Q: What is the target, and where does the binder sit?

A: It is a Streptomyces metallohydrolase of the D-Ala-D-Ala carboxypeptidase family. An 88-residue minibinder lies against a helix and the neighboring strand and loops. All structures and outcomes here are computed predictions, not verified by measurement.

Q: The target sequence is: MDQSSGTFDGGKLSASQVKENVRRCMYKLEALRKKLGDKPITVNSGFRSIAHNADIGGATDSMHLYGTAADLDVPGVANKTVYQKAETCGFSGLEKYTVDHQHVDSRADLGRDWWWESGTI

The starting binder is: MEKLRKVIFEFLEKYNDFEALEVVTHIGMQTLPELGSNKTEEEIEEFHKKQVEKAKKGKIIPGPENLKMSVDEVIEFLDKLKEALLNQ

Modelled complex:
Amino acid sequence: MDQSSGTFDGGKLSASQVKENVRRCMYKLEALRKKLGDKPITVNSGFRSIAHNADIGGATDSMHLYGTAADLDVPGVANKTVYQKAETCGFSGLEKYTVDHQHVDSRADLGRDWWWESGTI
Amino acid sequence: MEKLRKVIFEFLEKYNDFEALEVVTHIGMQTLPELGSNKTEEEIEEFHKKQVEKAKKGKIIPGPENLKMSVDEVIEFLDKLKEALLNQ
Repeated sequence: MDQSSGTFDGGKLSASQVKENVRRCMYKLEALRKKLGDKPITVNSGFRSIAHNADIGGATDSMHLYGTAADLDVPGVANKTVYQKAETCGFSGLEKYTVDHQHVDSRADLGRDWWWESGTI
Repeated sequence: MEKLRKVIFEFLEKYNDFEALEVVTHIGMQTLPELGSNKTEEEIEEFHKKQVEKAKKGKIIPGPENLKMSVDEVIEFLDKLKEALLNQ
């Protein structure tokens, strides 16, 4: 399975590793915004502490715990378009279109397999 | 954008507590992608005012009293982000 290859401490990354993951995520979000025509991106959730993730009922292996993930809303852009452009920005985990956000993450940076979920394409 | 990113990364380096890093990340990710290209001085000031009011109420993120980063430290971060945005 892609969480347990022995080089990855699920949910117990050092502060230094989280900082690096967040920096990389921010660079990818800047690239995404440019590819979306410089439209603003609302980030509803990014890095989550373990305590916060537990409070909101998040998965114990959530990519948000590693600083690699963001849940996005781009007013005026269909989530399908956000999805398609995000793949070209180095994100390696993509949830399908939902009613209220687009999830992106960089799980391959942590040694996990690429994952994307086709929506209603 | 480089000035804004420098402020965000500076504050990421100031903390090792994950709850403080969550606050810095939340504010940074809302600032960098949201305000990067379509900002007027008025829009920057309004965004800053809204974020300062949230910080004073403990509502920047869920977990309203983030005790690992004081309200004064959050406001200092917000002030530096505003300065970076106005002086790009």

How do we compare mutants?

A: Each faces the parent sequence, the best design so far. Swapped residues are always the binder's, and the residues they touch are the target's.

Q: Glutamate 22 to arginine comes with glycine 28 to aspartate. Glu22 hydrogen-bonds to Ser49 and His52; Gly28 grazes Met26. Would recognition suffer?

A: Yes, severely, the prediction says. No reliable pose emerges. Arginine may disrupt the hydrogen bonds, or aspartate may crowd Met26.

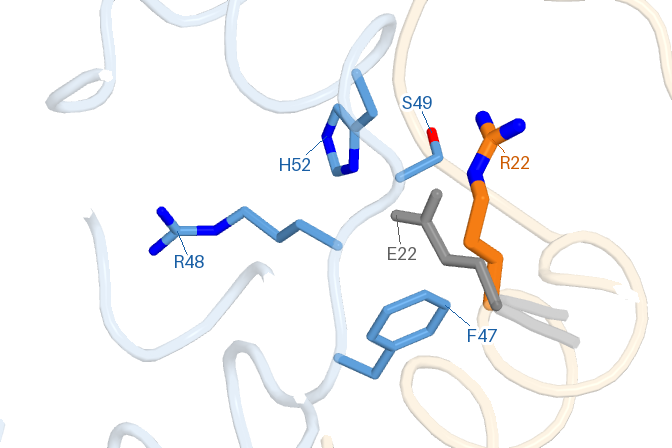
Glutamate 22 to arginine, overlaid on the parent pose near Ser49 and His52, with old side chain gray, new orange and target residues blue. The close-ups each come from a single predicted structure, whose polar contacts are dashed; some don't hold up in repeat predictions, and the text doesn't count them.

Q: Take proline 33 to valine with proline 64 to leucine. Pro33 contacts Arg33 and Ile41; Pro64 has no steady partner. Which binds more strongly, mutant or parent?

A: The mutant is predicted stronger and becomes the parent sequence. Val33 keeps the backbone hydrogen bonds and adds Leu29, while Leu64 reaches His52. Either new packing contact could explain the gain.

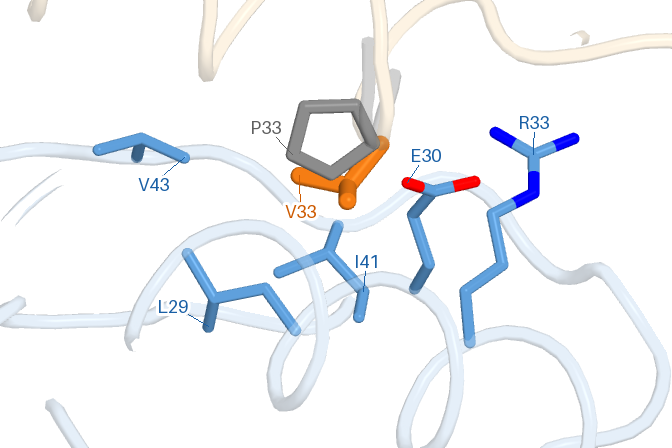
Proline 33 to valine, beside Leu29, Arg33 and Ile41.

Q: Do methionine 1 to lysine, leucine 12 to aspartate and valine 33 to glycine make it stickier? The originals respectively graze Glu30, contact Lys19 and Val22, and pack against Leu29 and Ile41.

A: No, less sticky, as modelled. Lys1 and Asp12 form salt bridges with Glu30 and Lys19, but these apparently cannot repay the nonpolar packing lost at positions 12 and 33.

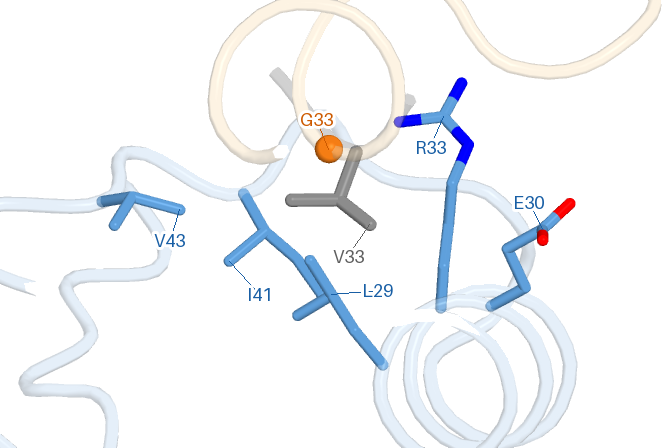
Valine 33 to glycine, beside Leu29 and Ile41.

Q: True or false: glutamate 13 to aspartate, glutamate 19 to aspartate and leucine 35 to methionine boost affinity. Glu13 pairs with Arg23, Glu19 skims Ser49, and Leu35's backbone bonds to Arg33.

A: False; predicted affinity stays level. Asp13 keeps the salt bridge, Asp19 hydrogen-bonds to Ser49, and Met35 only brushes Arg33. Both acids retain their charge, which probably limits the effect.

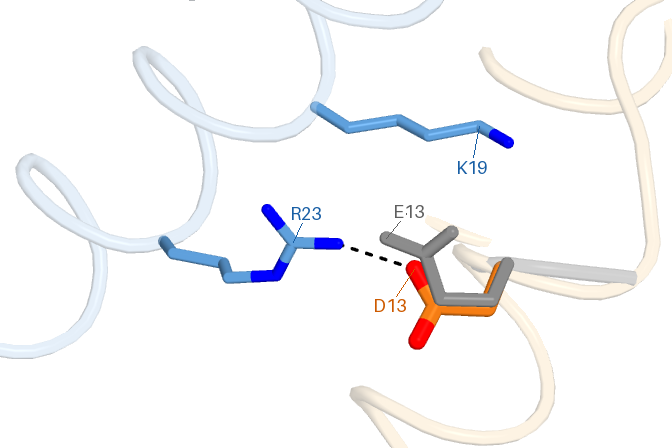
Glutamate 13 to aspartate, near Lys19 and Arg23.

Q: Leucine 35 to asparagine and proline 62 to arginine alter loop residues that bond to Arg33 and skim His52, respectively. Is binding about equal?

A: Yes, by prediction. Both replacements make only glancing contact, suggesting that these side chains contribute little.

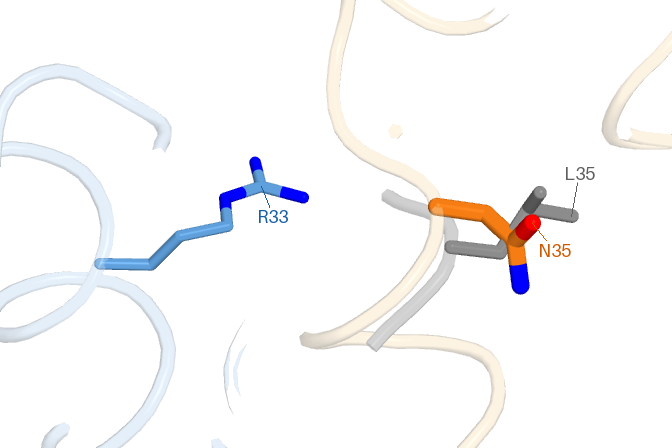
Leucine 35 to asparagine, near Arg33.

Q: What do valine 33 to tyrosine, glutamate 34 to tyrosine and leucine 35 to alanine do? All three originals bond to Arg33 through their backbones, and the first two also to Ile41.

A: They leave predicted binding essentially unchanged. Tyr33 reaches Met26 and Glu30, Tyr34 meets Pro40, and Ala35 loses contact. New packing may merely offset lost backbone bonds.

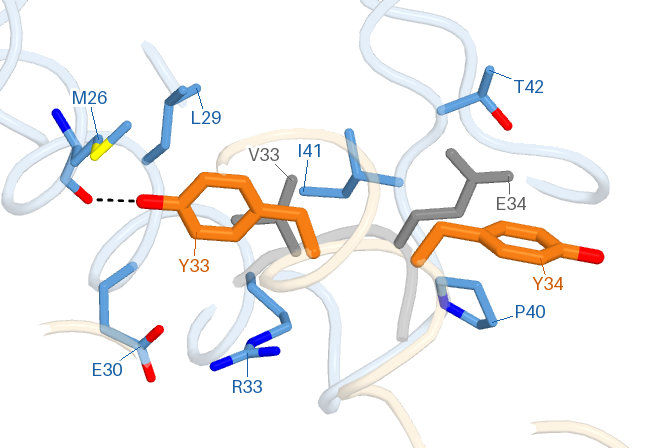
Valine 33 and glutamate 34 to tyrosine, near Met26, Arg33 and Pro40.

Q: Would leucine 21 to serine, glycine 28 to tryptophan and glycine 36 to tyrosine impair recognition? Leu21 rests against Lys19 and Phe47; the glycines brush Met26 and Arg33.

A: Yes, the predicted loss is large, with no dependable pose. Serine gives up nonpolar surface, and the rings may not fit where glycines sat.

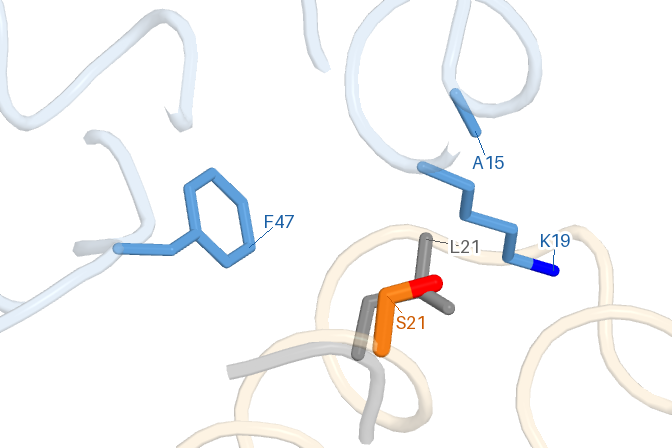
Leucine 21 to serine, beside Lys19 and Phe47.

Q: Rank glutamine 30 to asparagine, glutamate 34 to lysine and leucine 35 to methionine against the parent. Gln30 grazes Val43, Glu34's backbone bonds to Arg33 and Ile41, and Leu35's to Arg33.

A: The mutant appears stronger in the model, and all three swaps carry forward. Asn30 packs against Val43 and hydrogen-bonds to its backbone, Lys34 rests on Thr42, and Met35 skims Arg33. A closer fit along this strand may help, though no swap is isolated.

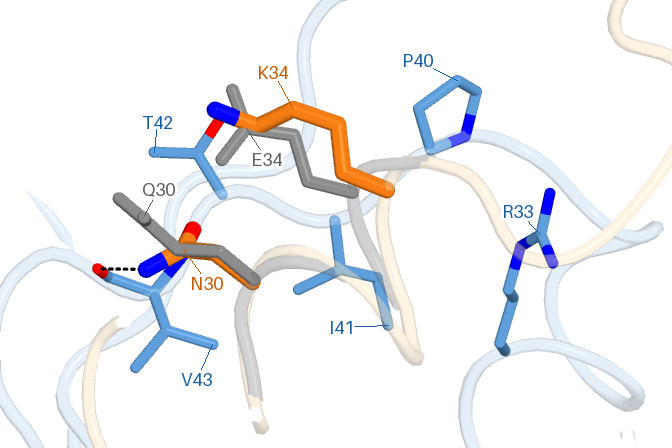
Glutamate 34 to lysine and glutamine 30 to asparagine, along Ile41, Thr42 and Val43.

Q: Lys34 touches Thr42, and Asn38 brushes Asp38. Do lysine 34 to arginine and asparagine 38 to isoleucine add stickiness?

A: No, expected stickiness is about equal. Arg34 spreads onto Pro40 and Ile41, while Ile38 finds no steady partner. Arginine probably just fills lysine's role.

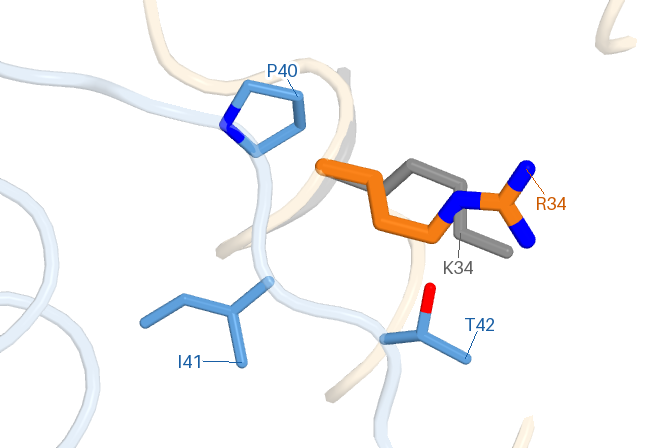
Lysine 34 to arginine, near Pro40, Ile41 and Thr42.

Q: True or false: glutamate 13 to aspartate, glutamate 19 to alanine and leucine 21 to isoleucine raise affinity. The originals contact Arg23, Ser49, and Lys19 with Phe47, respectively.

A: False; computed affinity holds level. Asp13 retains its salt bridge, Ile21 adds Ala15, and Ala19 largely leaves Ser49. The important chemistry seems preserved.

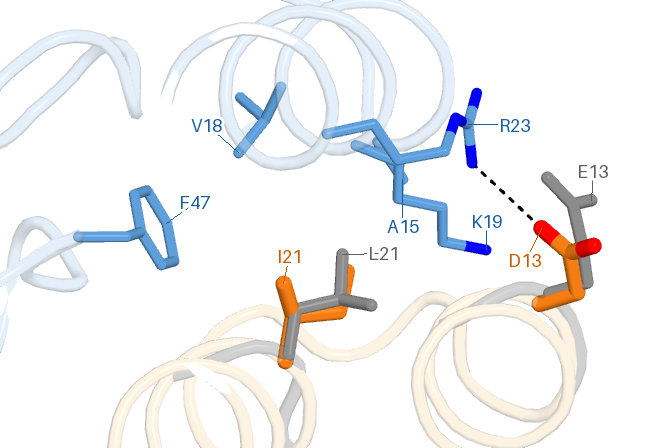
Leucine 21 to isoleucine and glutamate 13 to aspartate, near Lys19, Arg23 and Phe47.

Q: Consider phenylalanine 18 to aspartate, valine 33 to tyrosine and lysine 34 to tyrosine. Phe18 covers a patch including Ala15, Val18 and Phe47; the others touch the Ile41 and Thr42 region. Is this an even match?

A: No, the mutant is predicted to bind worse. Asp18 shifts toward Ser49 and Ile50, while the tyrosines reach Met26 and Pro40. Both tyrosines were tolerated earlier, so losing the Phe18 ring is the likelier cause.

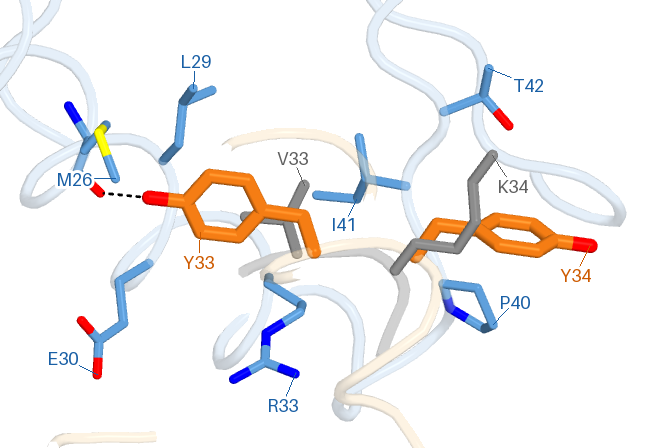
Valine 33 and lysine 34 to tyrosine, near Met26, Pro40 and Ile41.

Q: Explain the effect of leucine 21 to isoleucine, asparagine 30 to glutamine and proline 62 to phenylalanine. Leu21 contacts Lys19 and Phe47, Asn30 bonds to Val43, and Pro62 skims His52.

A: They sharply impair predicted binding, leaving no trustworthy pose. Ile21 and Gln30 were each accommodated before, which casts suspicion on Phe62 or the combination, but no contacts settle it.

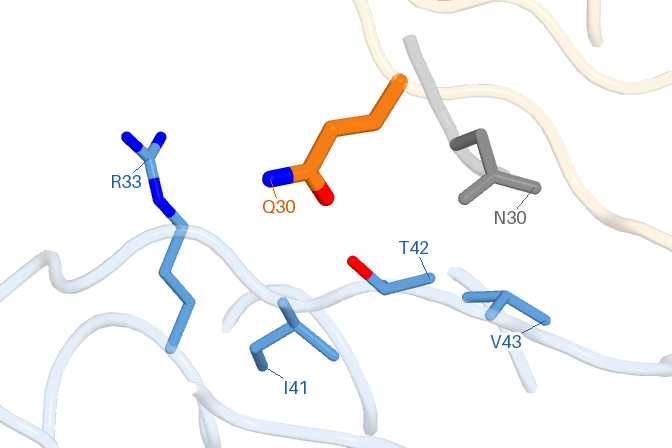
Asparagine 30 to glutamine, overlaid on the parent pose near Thr42 and Val43.

Q: Would methionine 29 to phenylalanine, valine 33 to tyrosine and isoleucine 61 to aspartate hurt recognition? Met29 nestles among Cys25, Met26, Leu29 and Val43, Val33 touches Leu29 and Ile41, and Ile61 grazes His52.

A: Yes, predicted recognition weakens. Phe29 adds Val22, Tyr33 bonds to Met26's backbone, and Asp61 loses contact. The rigid ring may suit the pocket less than flexible methionine, though the contacts show no clear cause.

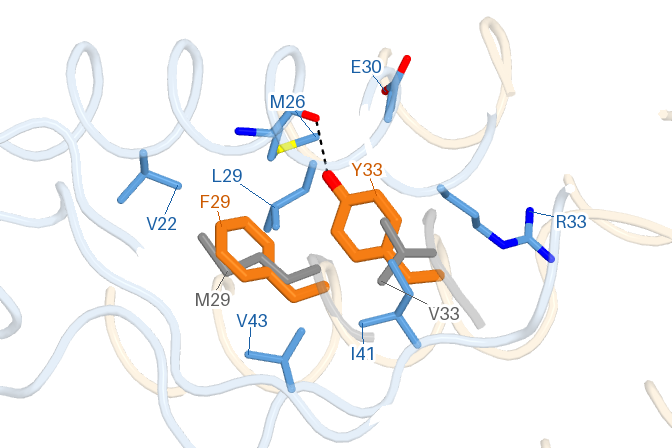
Valine 33 to tyrosine and methionine 29 to phenylalanine, near Met26, Leu29 and Val43.

Q: How do glutamate 13 to aspartate and leucine 21 to isoleucine rank by themselves? Glu13 pairs with Arg23; Leu21 meets Lys19 and Phe47.

A: Mutant and parent look equivalent in the prediction. Those contacts persist, and Ile21 adds Ala15. Since the result with Ala19 was similar, Glu19 seems dispensable.

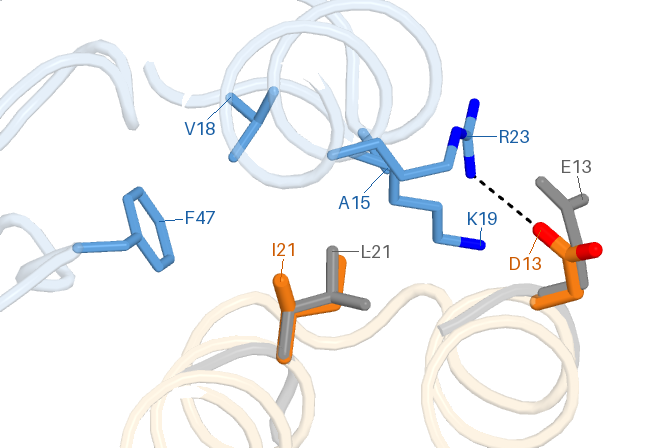
Leucine 21 to isoleucine and glutamate 13 to aspartate, beside Ala15, Arg23 and Phe47.

Q: Do glutamate 13 to glutamine, leucine 21 to arginine and asparagine 38 to alanine make it stickier? The originals pair with Arg23, pack against Lys19 and Phe47, and brush Asp38, respectively.

A: No, it is predicted to be far less sticky. Gln13 loses the salt bridge, Arg21 leaves Lys19, and Ala38 has no steady contact. Removing an acid and adding a base probably suits this positive patch poorly.

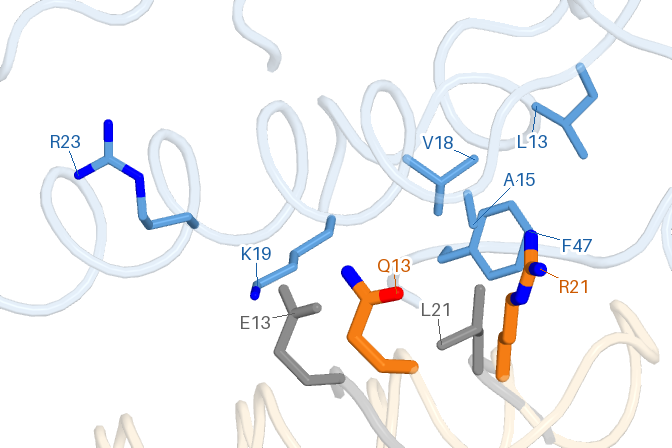
Leucine 21 to arginine and glutamate 13 to glutamine, near Lys19, Arg23 and Phe47.

Q: True or false: glutamate 22 to tyrosine, asparagine 30 to leucine and glycine 36 to tryptophan boost affinity. Glu22 bonds to Ser49 and His52, Asn30 bonds to Val43, and Gly36 skims Arg33.

A: False; modelled affinity falls steeply. Tyr22 keeps His52 but loses Ser49, and Leu30's side chain cannot hydrogen-bond. Trp36's packing on Arg33 and Asp38 apparently does not compensate.

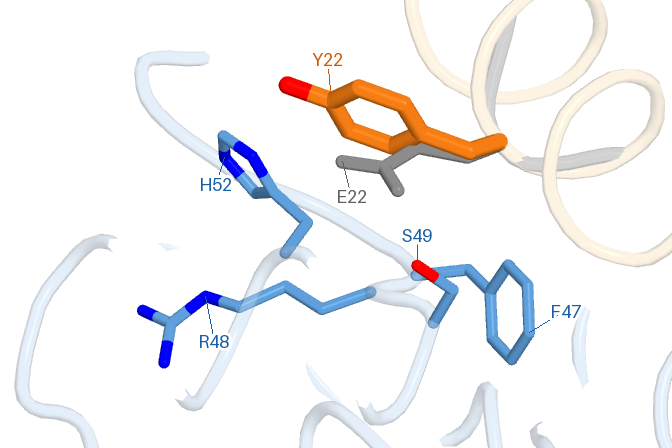
Glutamate 22 to tyrosine, near Phe47, Ser49 and His52.

Q: Leucine 12 to tryptophan and leucine 21 to phenylalanine change two residues touching Lys19, while glutamate 22 to alanine changes the partner of Ser49 and His52. Is binding comparable?

A: No, it is predicted to be worse. Both rings broaden their packing, but Ala22 retains only Phe47, and the binder's Glu13 loses Arg23. The missing polar bonds plausibly outweigh the added surface.

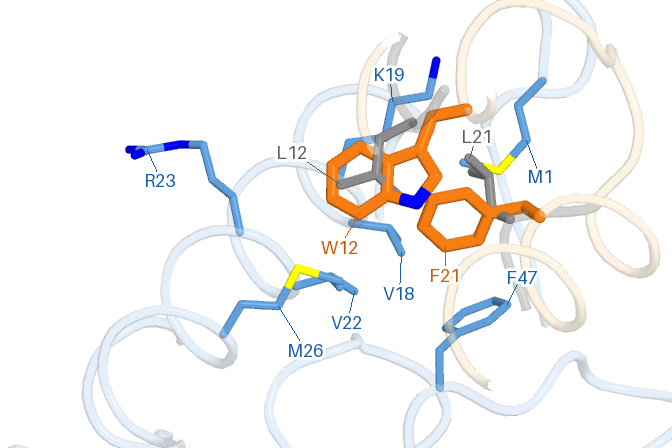
Leucine 21 to phenylalanine and leucine 12 to tryptophan, near Lys19, Val22 and Phe47.

Q: What do phenylalanine 18 to leucine and glycine 28 to alanine do? Phe18 touches Met1, Gln3, Ser14, Ala15, Val18 and Phe47; Gly28 grazes Met26.

A: They impair predicted binding. Leu18 keeps only Ala15 and Phe47, and Ala28 presses on Met26. Leucine probably covers too little of the patch, though crowding by alanine may contribute.

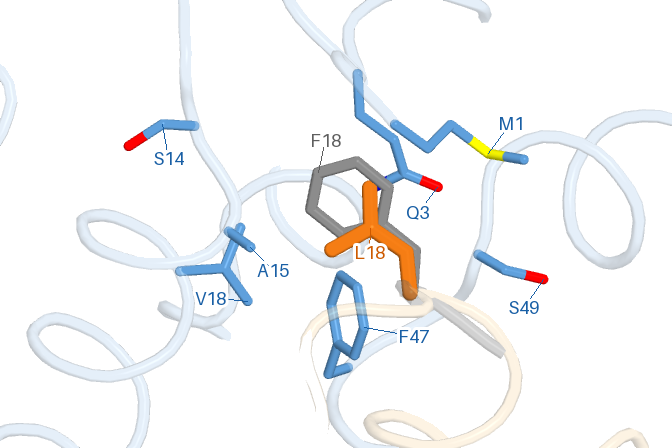
Phenylalanine 18 to leucine, near Ala15, Val18 and Phe47.

Q: Which design is best overall?

A: The one with binder residues Asn30, Val33, Lys34, Met35 and Leu64, predicted to bind far better than the start: MEKLRKVIFEFLEKYNDFEALEVVTHIGMNTLVKMGSNKTEEEIEEFHKKQVEKAKKGKIIPGLENLKMSVDEVIEFLDKLKEALLNQ

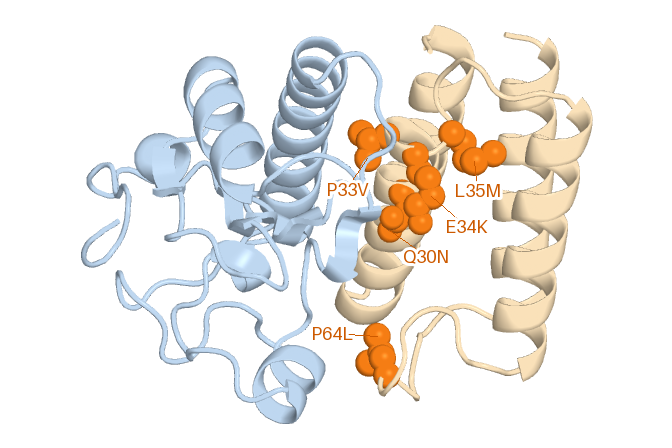
The final complex, target pale blue and binder pale orange, with changed side chains as orange spheres.

Q: What does this target want from a binder?

A: The predictions favor a nonpolar core: binder Phe18 and leucine or isoleucine at 21 against the target's Phe47, Leu12 against Val22, and Met29 and Val33 against Leu29. Around it, they favor binder Glu22 bonding to Ser49 and His52, an acid at 13 facing Arg23, and Asn30 and Lys34 along the target's strand. Binder positions 19 and 35 look tolerant.

They disfavor replacing binder Glu22, shrinking Phe18, putting polar residues at 21 and enlarging Gly28 or Gly36. Because swaps came in groups, each of these preferences remains an inference.